The target is a MarR family winged helix-turn-helix transcriptional regulator from Actinoalloteichus, possibly a single domain of it.

Target sequence: MTVGLRKVRGTPRHSLLFRVRNRFGLTWAELAVLELVERRPFRIVELAEATGVGLADLSGKAADLVAVGYVVWSGEPGNRVLRMTPAGRMVALDLLPAVEAFLAELSGVSSTP

Starting antibody Fv, with heavy (HC) and light (LC) chains each numbered sequentially: VH: QVQLVQSGAEVKKPGESVKVSCKASGYTFTKFAMHWVRQAPGQGLEWMGWIILAFGLTQYNEKFKGRVTITADKSTSTAYMELSSLRSEDTAVYYCARVAQETEYWGQGTTVTVSS VL: DIQMTQSPSSLSASVGDRVTITCKASQNIKDYLAWYQQKPGKAPKLLISSFFELQSGVPSRFSGSGSGTDFTLTISSLQPEDFATYFCQQAYGKEQTFGQGTKVEIK

In silico complex, binder last:
């Protein structure tokens, strides 16, 4: 099961977040949003709860993803959800497994023979 | 204001390659995906693939079995589609298109004729 | 990949008619379906994006509906400028595919 990049363990998170951002250009919060929103639309408060990211910080990350066209706000005022666009879906389907493989490789490298 | 200007018509023989260019202006080139679509005479639209410049990600239509390569030059805001090992059935108008949630812009099309 | 089948392949209708065009996906694509209009000699124009969002400047007589595998484009009152070919496109899979098109001719 390839659920949740937020569940990587055994390596200092700050170091992993820096390596992921340097390699892929996305923050951990942005990657988590992509993973969740790929599965279904979410309200921003649901995303904050699921990711553990503060609402203000998460709103900024969502805006960044909207600006690059990976997600879009949909629905009525007061009941809007963040939905994945076709571009965002392509990114999630290809990039998220690549990020997981990269993290697995880093954890394996830190486990010297 | 957004413009996608493609290279001119090409006449090719089977087995050759073609490289079509698409110069973008009027927007931040690296912010949006660019896809390539072709249309054979009297036929429908066929998606060839796309590139998301922010990550260098590409996806291709499997039908082309690795004959298609999509690239871009960020310094000139130009995307390219190269189709190799051309066949007569590759005769078509080739379009680049910028994909966004609200607005989509298409190039004028590039006619590629493959004749034996 | 995901096959998209449109029907009919062509139709003739009078100004003022209600026109429906259907698009069927070979598997569930949720709401990831777009509709394009293409006039002779021109590039396609996006009418309705995924999630049934009508594009800016597109008349309200155009609407999209459906989900899963069965989708419909409706033109509620056909106008002379609506003479064109219409395509659906799925954007759910890794590869995007178009329907074969529906030519709408004015009687």
């Amino acid at each position: 099961m390839t659920v949740g990049l937020r569940k990587v363990r055994g390596t200092p998170r700050h170091s992993l977040l820096f390596r992921v951002r340097n390699r892929f250009g996305l923050t951990w919060a942005e990657l988590a949003v992509l993973e969740l929103v790929e599965r279904r639309p979410f309200r921003i408060v649901e995303l904050a709860e699921a990711t553990g990211v503060g609402l203000a910080d998460l709103s900024g990350k969502a805006a960044d993803l909207v600006a690059v066209g990976y997600v879009v706000w949909s629905g009525e005022p007061g009941n809007r959800v963040l939905r994945m666009t076709p571009a965002g879906r392509m990114v999630a389907l290809d990039l998220l497994p690549a990020v997981e493989a990269f993290l697995a490789e880093l954890s394996g490298v830190s486990s010297t023979p | 204001q957004v413009q996608l200007v493609q290279s001119g018509a090409e006449v090719k023989k089977p087995g050759e390659s073609v490289k079509v260019s698409c110069k973008a202006s009027g927007y931040t080139f690296t912010k949006f995906a660019m896809h390539w679509v072709r249309q054979a005479p009297g036929q429908g639209l066929e998606w060839m693939g796309w590139i998301i410049l922010a990550f260098g990600l590409t996806q291709y239509n499997e039908k082309f079995k690795g004959r298609v390569t999509i690239t871009a030059d960020k310094s000139t805001s130009t995307a390219y589609m190269e189709l190799s090992s051309l066949r007569s059935e590759d005769t078509a108008v080739y379009y680049c298109a910028r994909v966004a949630q609200e607005t989509e812009y298409w190039g004028q099309g590039t006619t590629v004729t493959v004749s034996s | 990949d995901i096959q998209m089948t449109q029907s009919p392949s062509s139709l003739s209708a009078s100004v003022g008619d209600r026109v429906t065009i259907t698009c069927k996906a070979s598997q569930n694509i949720k709401d990831y379906l777009a509709w394009y209009q293409q006039k002779p000699g021109k590039a396609p124009k996006l009418l309705i994006s995924s999630f049934f969002e009508l594009q800016s400047g597109v008349p309200s007589r155009f609407s999209g509906s459906g989900s899963g595998t069965d989708f419909t484009l409706t033109i509620s009152s056909l106008q002379p400028e609506d003479f064109a070919t219409y395509f659906c496109q799925q954007a759910y899979g890794k590869e995007q595919t178009f329907g074969q098109g529906t030519k709408v001719e004015i009687k």

All structures, and all gains or losses in binding, are computed rather than measured.

Step 1 applies HC T58M and LC D31S/A91I/Y92L to the starting design, the first reference. Our calculations indicate that the set strongly disfavors complex formation. No reliable pose emerges. In the reference, LC D31 forms a salt bridge with target R83, LC A91 rests against target P86, and LC Y92 packs and hydrogen-bonds with target R89. Serine removes the charge and leucine the aromatic ring, and either loss could contribute.

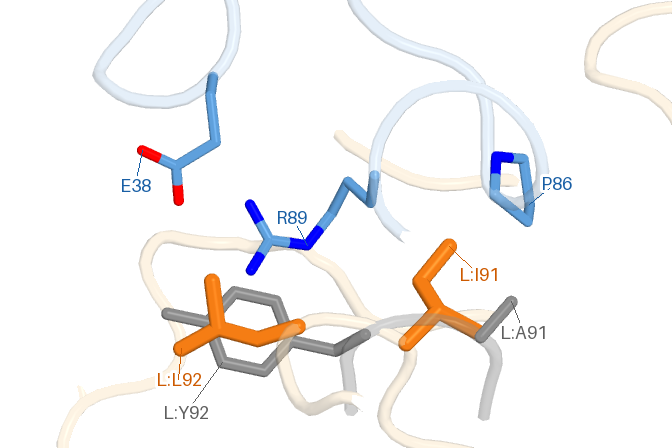
LC Y92L and A91I near target E38, P86 and R89, with old side chains gray, new ones orange and target residues blue. Each close-up shows one of several predicted models, with close polar atoms joined by dashes; the text goes by what most predictions agree on, which may be fewer bonds.

Step 2 tries HC L57G and LC Y32N/A91L. The predicted binding outlook is strongly negative, with no dependable placement. LC Y32, in CDR-L1, lies against target P86 and R89 and hydrogen-bonds to the backbone of target M84. Asparagine is probably too small to cover that surface, while glycine gives up the faint contact of HC L57 with target L95.

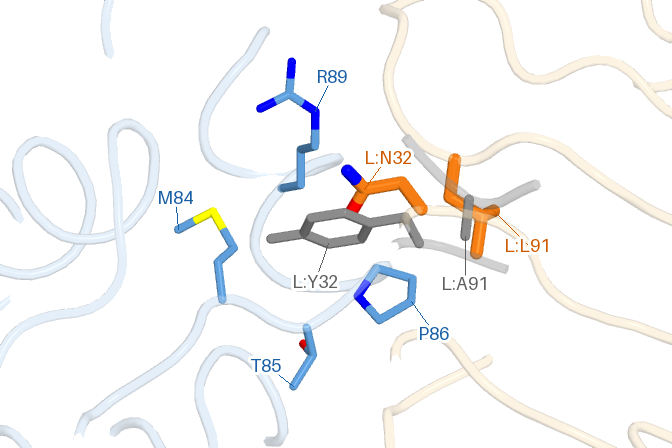
LC Y32N and A91L beside target M84, T85, P86 and R89.

Step 3 combines HC L57F with LC A91L/G93S. The variant is predicted to bind more strongly and becomes the reference. Where leucine only grazed target L95, HC F57 in CDR-H2 lies against both D94 and L95, suggesting that the larger ring covers this helix better. LC L91 keeps the contact with target P86, LC S93 has no steady partner, and HC F55 loses target F24. Leucine at LC 91 is evidently tolerated, although no substitution can be credited alone.

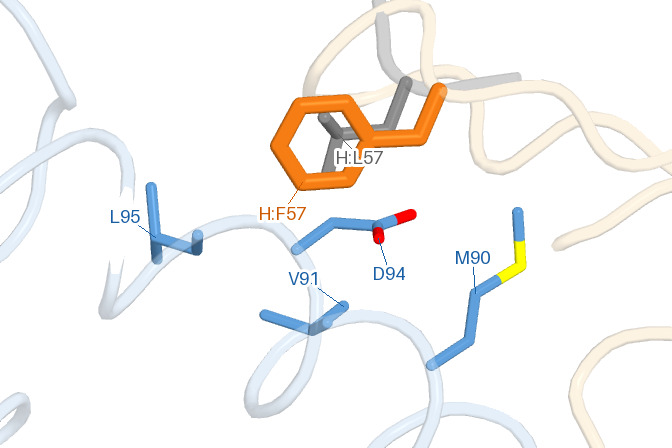
HC L57F beside target M90, V91, D94 and L95.

Step 4 introduces HC F57L/T58K and LC Y32W/Q96L, for which computed binding is much lower. HC L57 still reaches target D94 and L95, HC K58 brushes D94, and LC L96 meets target M90. LC W32 covers target M84, T85 and R89 but lacks the tyrosine's hydrogen bond and P86 contact. The heavy chain gains contacts with target V68, Y70 and M90, whereas LC D31, S50 and F51 let go of target R83, P86 and V72, respectively. The light chain may be less well seated.

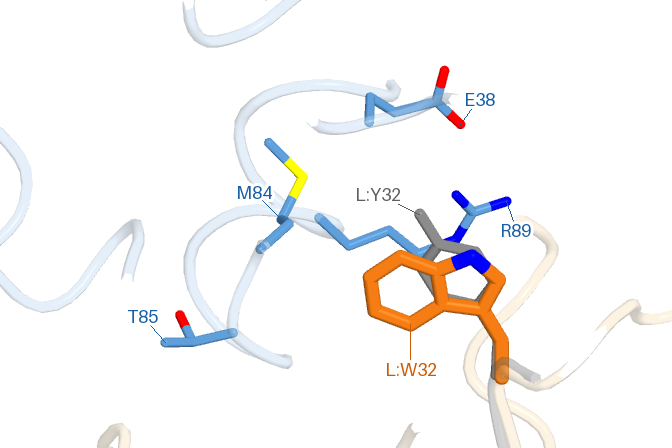
LC Y32W near target E38, M84, T85 and R89, with the old binder laid onto the new pose.

Step 5 makes LC D31E/S50T/L91R/Y92V. Relative to the reference, the modelled interaction is far weaker, and the pose is uncertain. LC S50 and L91 both adjoin target P86, so the set puts a branched side chain and a positive charge beside a nonpolar ring. Valine also offers target R89 much less surface than LC Y92 does.

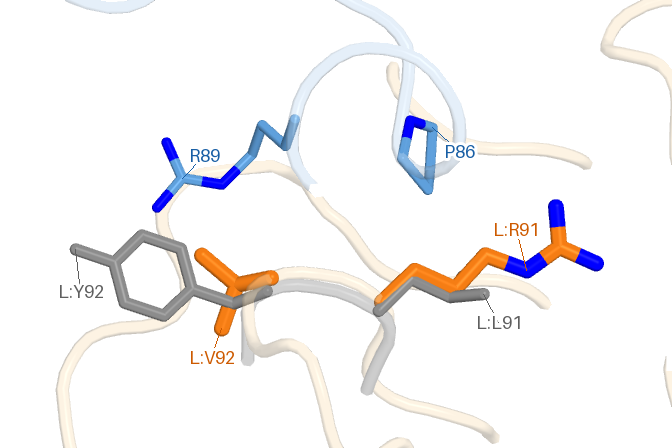
LC Y92V and L91R beside target P86 and R89.

Step 6 tests HC K31L and LC F51M/L91M/Y92R. According to the prediction, the variant binds far worse than the reference, and no trustworthy complex forms. Arginine at LC 92 may repel target R89. Flexible methionines replace LC F51, which lies across target V72 and R83, and LC L91 beside target P86. The substitution of HC K31 also alters a contact with target V68.

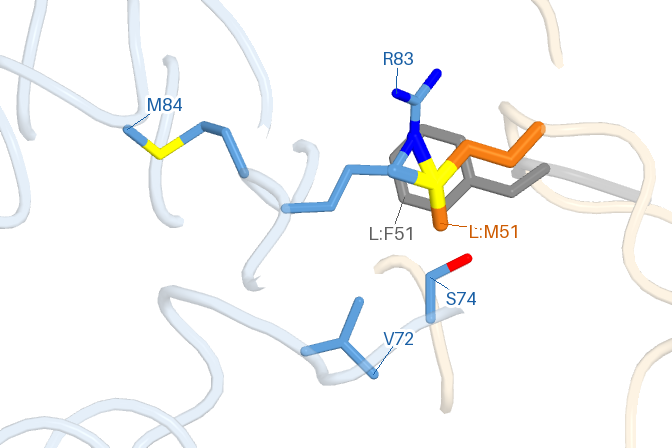
LC F51M beside target V72, S74, R83 and M84.

Step 7 brings in HC F57L and LC Y32F/F51L. Our calculations indicate that these disfavor complex formation. LC F32 stays against target P86 and R89 but, without a hydroxyl, loses the bond to the M84 backbone. LC L51 only skims target V72 and R83, and HC L57 keeps target D94 but loses L95. Each substitution trims a contact, which plausibly outweighs new packing between LC K94 and target D94.

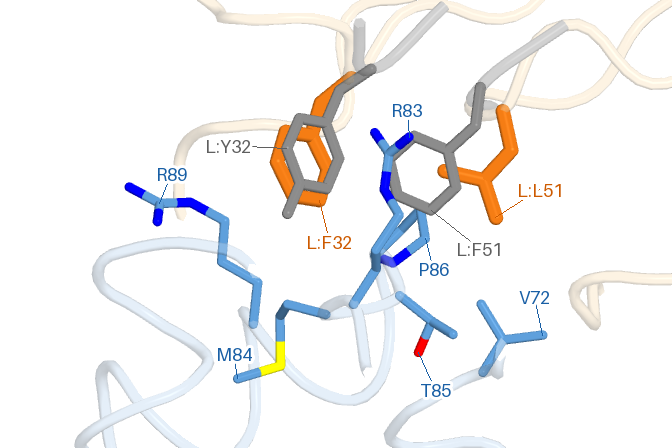
LC Y32F and F51L near target V72, R83, M84, P86 and R89.

Step 8 examines LC S50V/L91V/Y92D. The computed binding outlook is very poor, with no credible pose. Aspartate might seem a good match for target R89, but it cannot reproduce the broad packing of LC Y92. The valines both border target P86, where their branching close to the backbone may fit badly.

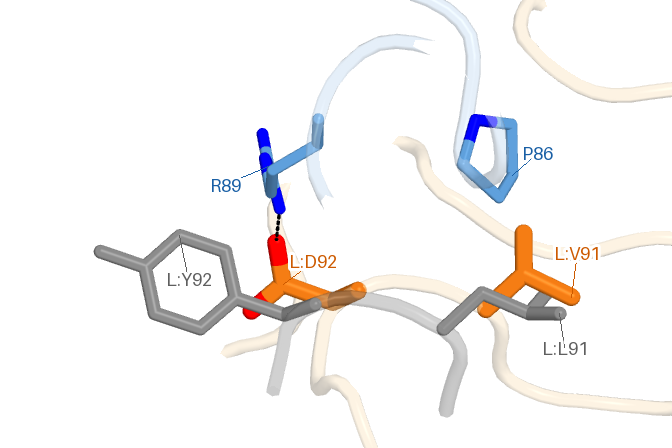
LC Y92D and L91V beside target P86 and R89.

Step 9 pairs HC F55Y/Q101Y with LC S50D. The variant is expected to bind much less strongly. HC F55, in CDR-H2, sits among target L26, Y70, V91 and L95. Tyrosine instead contacts target F24 and bonds to its backbone, keeping only L95 of the old partners, so the hydroxyl may draw the ring out of its hydrophobic site. HC Y101 retains target T85 and adds V72, which LC F51 loses. LC D50 places a charge against target P86.

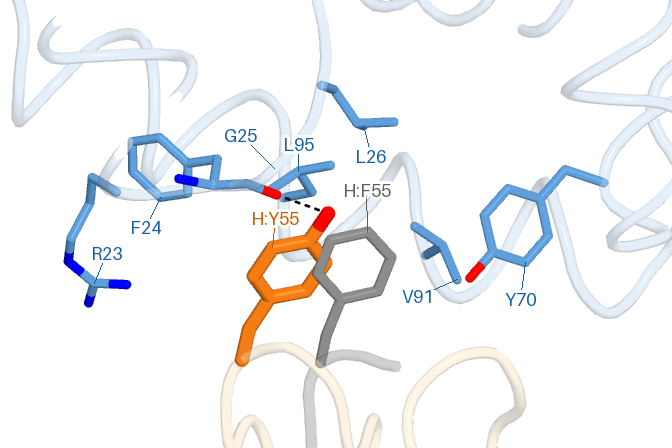
HC F55Y among target F24, L26, Y70, V91 and L95.

Step 10 uses HC F55L and LC Y32K/Y92M, for which predicted binding is far lower. The model cannot place the antibody reliably. Aromatic rings disappear from both the hydrophobic site around target V91 and the surface around target R89. Lysine at LC 32 would also bring a like charge toward that arginine.

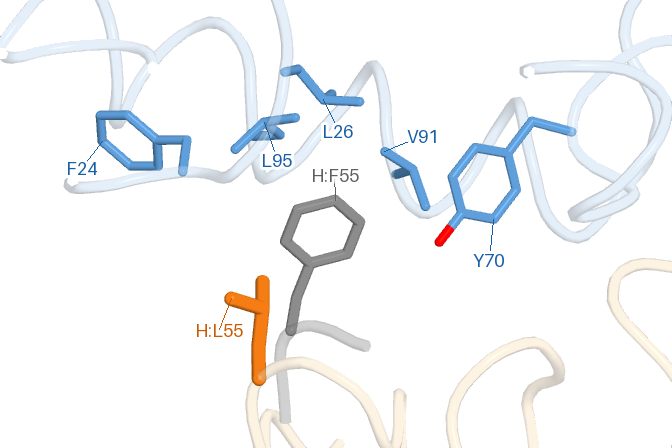
HC F55L near target L26, Y70, V91 and L95, with the variant laid onto the earlier design's pose.

Step 11 makes HC F55L/Q59M and LC F51L/K94W. Relative to the reference, the computed interaction is much weaker, and the binding mode is unresolved. LC K94, in CDR-L3, lies along target L93 and forms a salt bridge with target D94, which tryptophan cannot do. The leucines reduce the surface offered to target V91 and V72, while HC Q59 has no steady contact to lose.

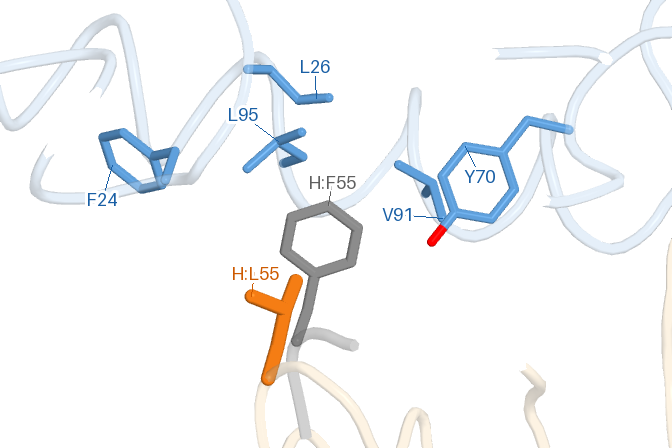
HC F55L among target F24, L26, Y70, V91 and L95, with the variant superposed on the earlier design's pose.

Step 12 tries HC I52L/F57M and LC Y32W/Y92I. According to the prediction, the variant binds much worse than the reference, without a convincing pose. The substitutions reshape the contact of HC I52 with target M90 and V91, remove the HC ring beside target L95, and change both LC tyrosines at target R89. Staying hydrophobic is apparently not enough.

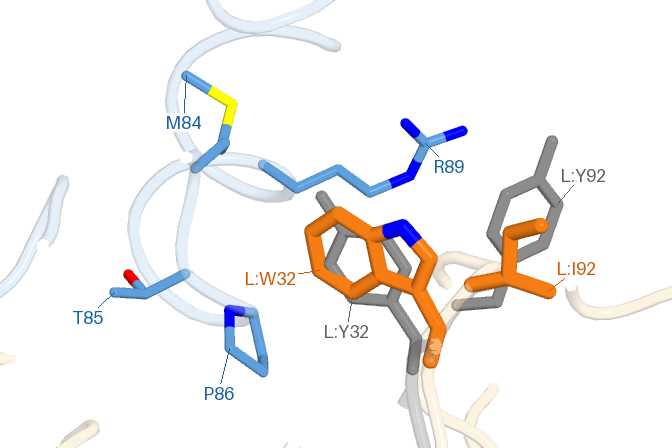
LC Y32W and Y92I beside target M84, T85, P86 and R89.

Step 13 introduces HC F57Y and LC F51E/L91F/K94R. Our calculations indicate that these strongly disfavor complex formation, leaving no reliable structure. LC E51 could in principle pair with target R83, but it sacrifices the nonpolar contact with V72, and LC F91 may crowd target P86. The other substitutions, both beside target D94, are conservative and cannot be judged separately.

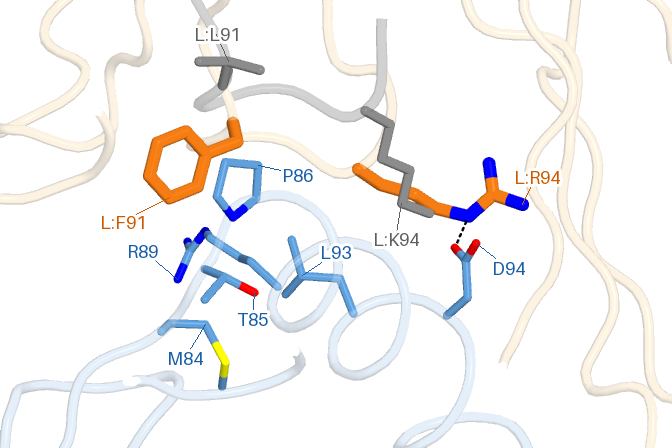
LC L91F and K94R near target P86, R89, L93 and D94.

Step 14 combines HC K31F/F55I with LC Y32V. The predicted binding outlook is sharply negative, and no pose is well supported. Smaller branched side chains probably underfill the site of HC F55 and leave target P86 and R89 poorly covered. The new ring at HC 31, previously next to target V68, does not compensate.

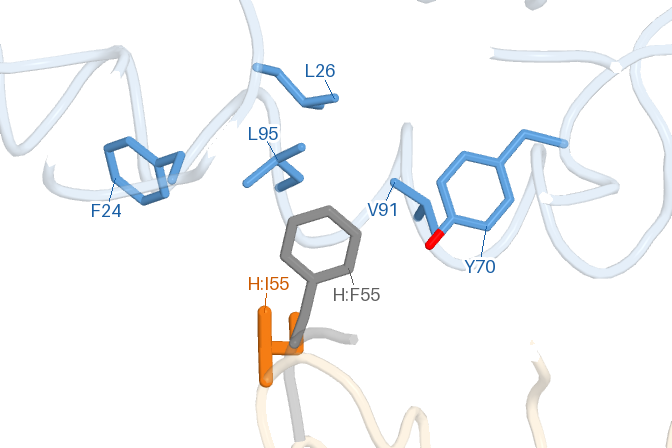
HC F55I near target L26, Y70, V91 and L95, with the variant laid onto the earlier design's pose.

Step 15 applies HC Q101G and LC Y32W/E53I. The variant is predicted to bind more strongly and becomes the reference. HC G101, in CDR-H3, trades packing against target T85 for a backbone-to-backbone hydrogen bond with target A87, perhaps because glycine lets the loop come closer. LC W32 loses the tyrosine's hydrogen bond but spans target M84, T85, P86 and R89, and LC I53 grazes target R83. HC A33 gains target M90, and HC W50 packs and hydrogen-bonds with target D94. These gains appear to outweigh the lost LC D31 salt bridge and the lost contacts of HC K31 and LC S50. Since LC W32 also appears in steps 4 and 12, its value may depend on the accompanying substitutions.

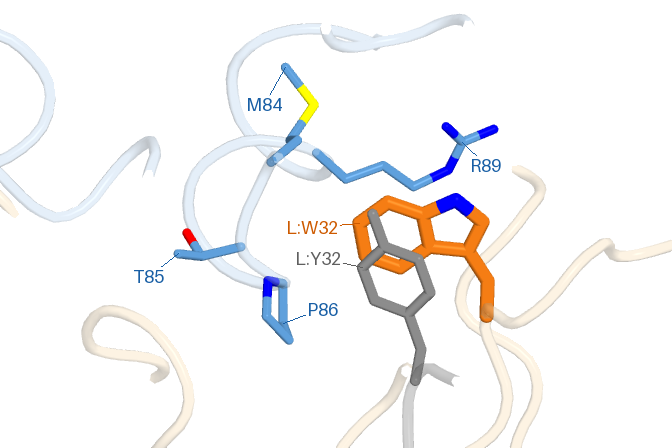
LC Y32W against target M84, T85, P86 and R89.

Step 16 tests HC T28S/F32H/E104T and LC K30R, for which modelled binding is higher, so the set is carried forward. LC K30 hydrogen-bonds to the backbone of target R39. Arginine keeps that bond, adds the E38 backbone and forms a salt bridge with E38, although it comes near the like charge of target R89. HC H32 bonds to the backbone of target V68, where phenylalanine had no steady contact. HC 28 and 104 make no lasting target contact before or after. HC K31 engages target V68 and Y70, and LC L91 reaches target M90, while hydrogen bonds from HC W50 to target D94 and from LC K94 to target L93 disappear. The new polar contacts plausibly account for the gain.

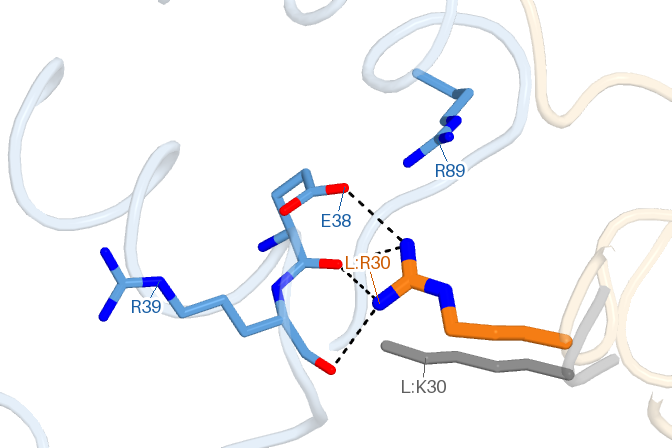
LC K30R beside target E38, R39 and R89.

The step 16 design is the best overall, carrying HC T28S/F32H/L57F/Q101G/E104T and LC K30R/Y32W/E53I/A91L/G93S. It is predicted to bind far better than the start, with a confidently modelled interface.

Final sequence: VH: QVQLVQSGAEVKKPGESVKVSCKASGYSFTKHAMHWVRQAPGQGLEWMGWIILAFGFTQYNEKFKGRVTITADKSTSTAYMELSSLRSEDTAVYYCARVAGETTYWGQGTTVTVSS VL: DIQMTQSPSSLSASVGDRVTITCKASQNIRDWLAWYQQKPGKAPKLLISSFFILQSGVPSRFSGSGSGTDFTLTISSLQPEDFATYFCQQLYSKEQTFGQGTKVEIK

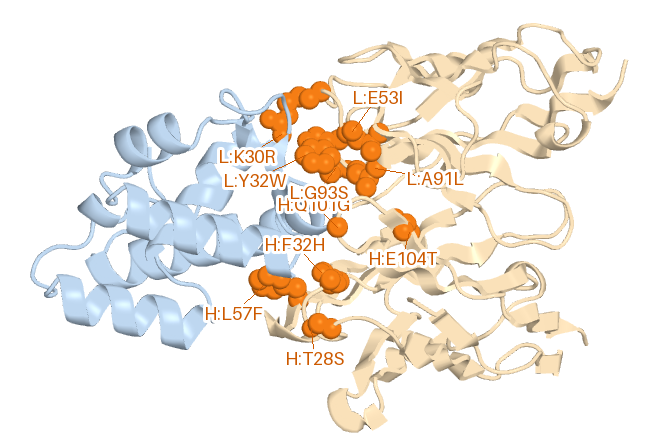
The final complex, with the target pale blue, the binder pale orange and side chains that differ from the start as orange spheres.

For this target, the predictions favor nonpolar coverage of the helix running from P86 to A98. Phenylalanines at HC 55 and 57 cover target L26, V91, D94, L95 and A98, while HC A33, I52 and V99 and LC L91 gather around target M90. A large aromatic at LC 32 suits the target's M84 to R89 surface, alongside LC Y92, whose backbone bonds to R89, and LC F51 against target R83.

Around this core, the models favor matched charges: LC K94 with target D94, LC R30 with target E38, and HC E102 with target R83. They also favor hydrogen bonds to exposed target backbone, from HC G101 to A87, HC H32 to V68 and HC K31 to Y70.

The predictions argue against shrinking the interface aromatics, adding a hydroxyl at HC 55, or placing charges against target P86. Every variant that replaces HC F55, LC F51, LC Y92 or LC K94 is predicted to fare worse. Because substitutions always come in groups, these preferences are inferences rather than isolated effects.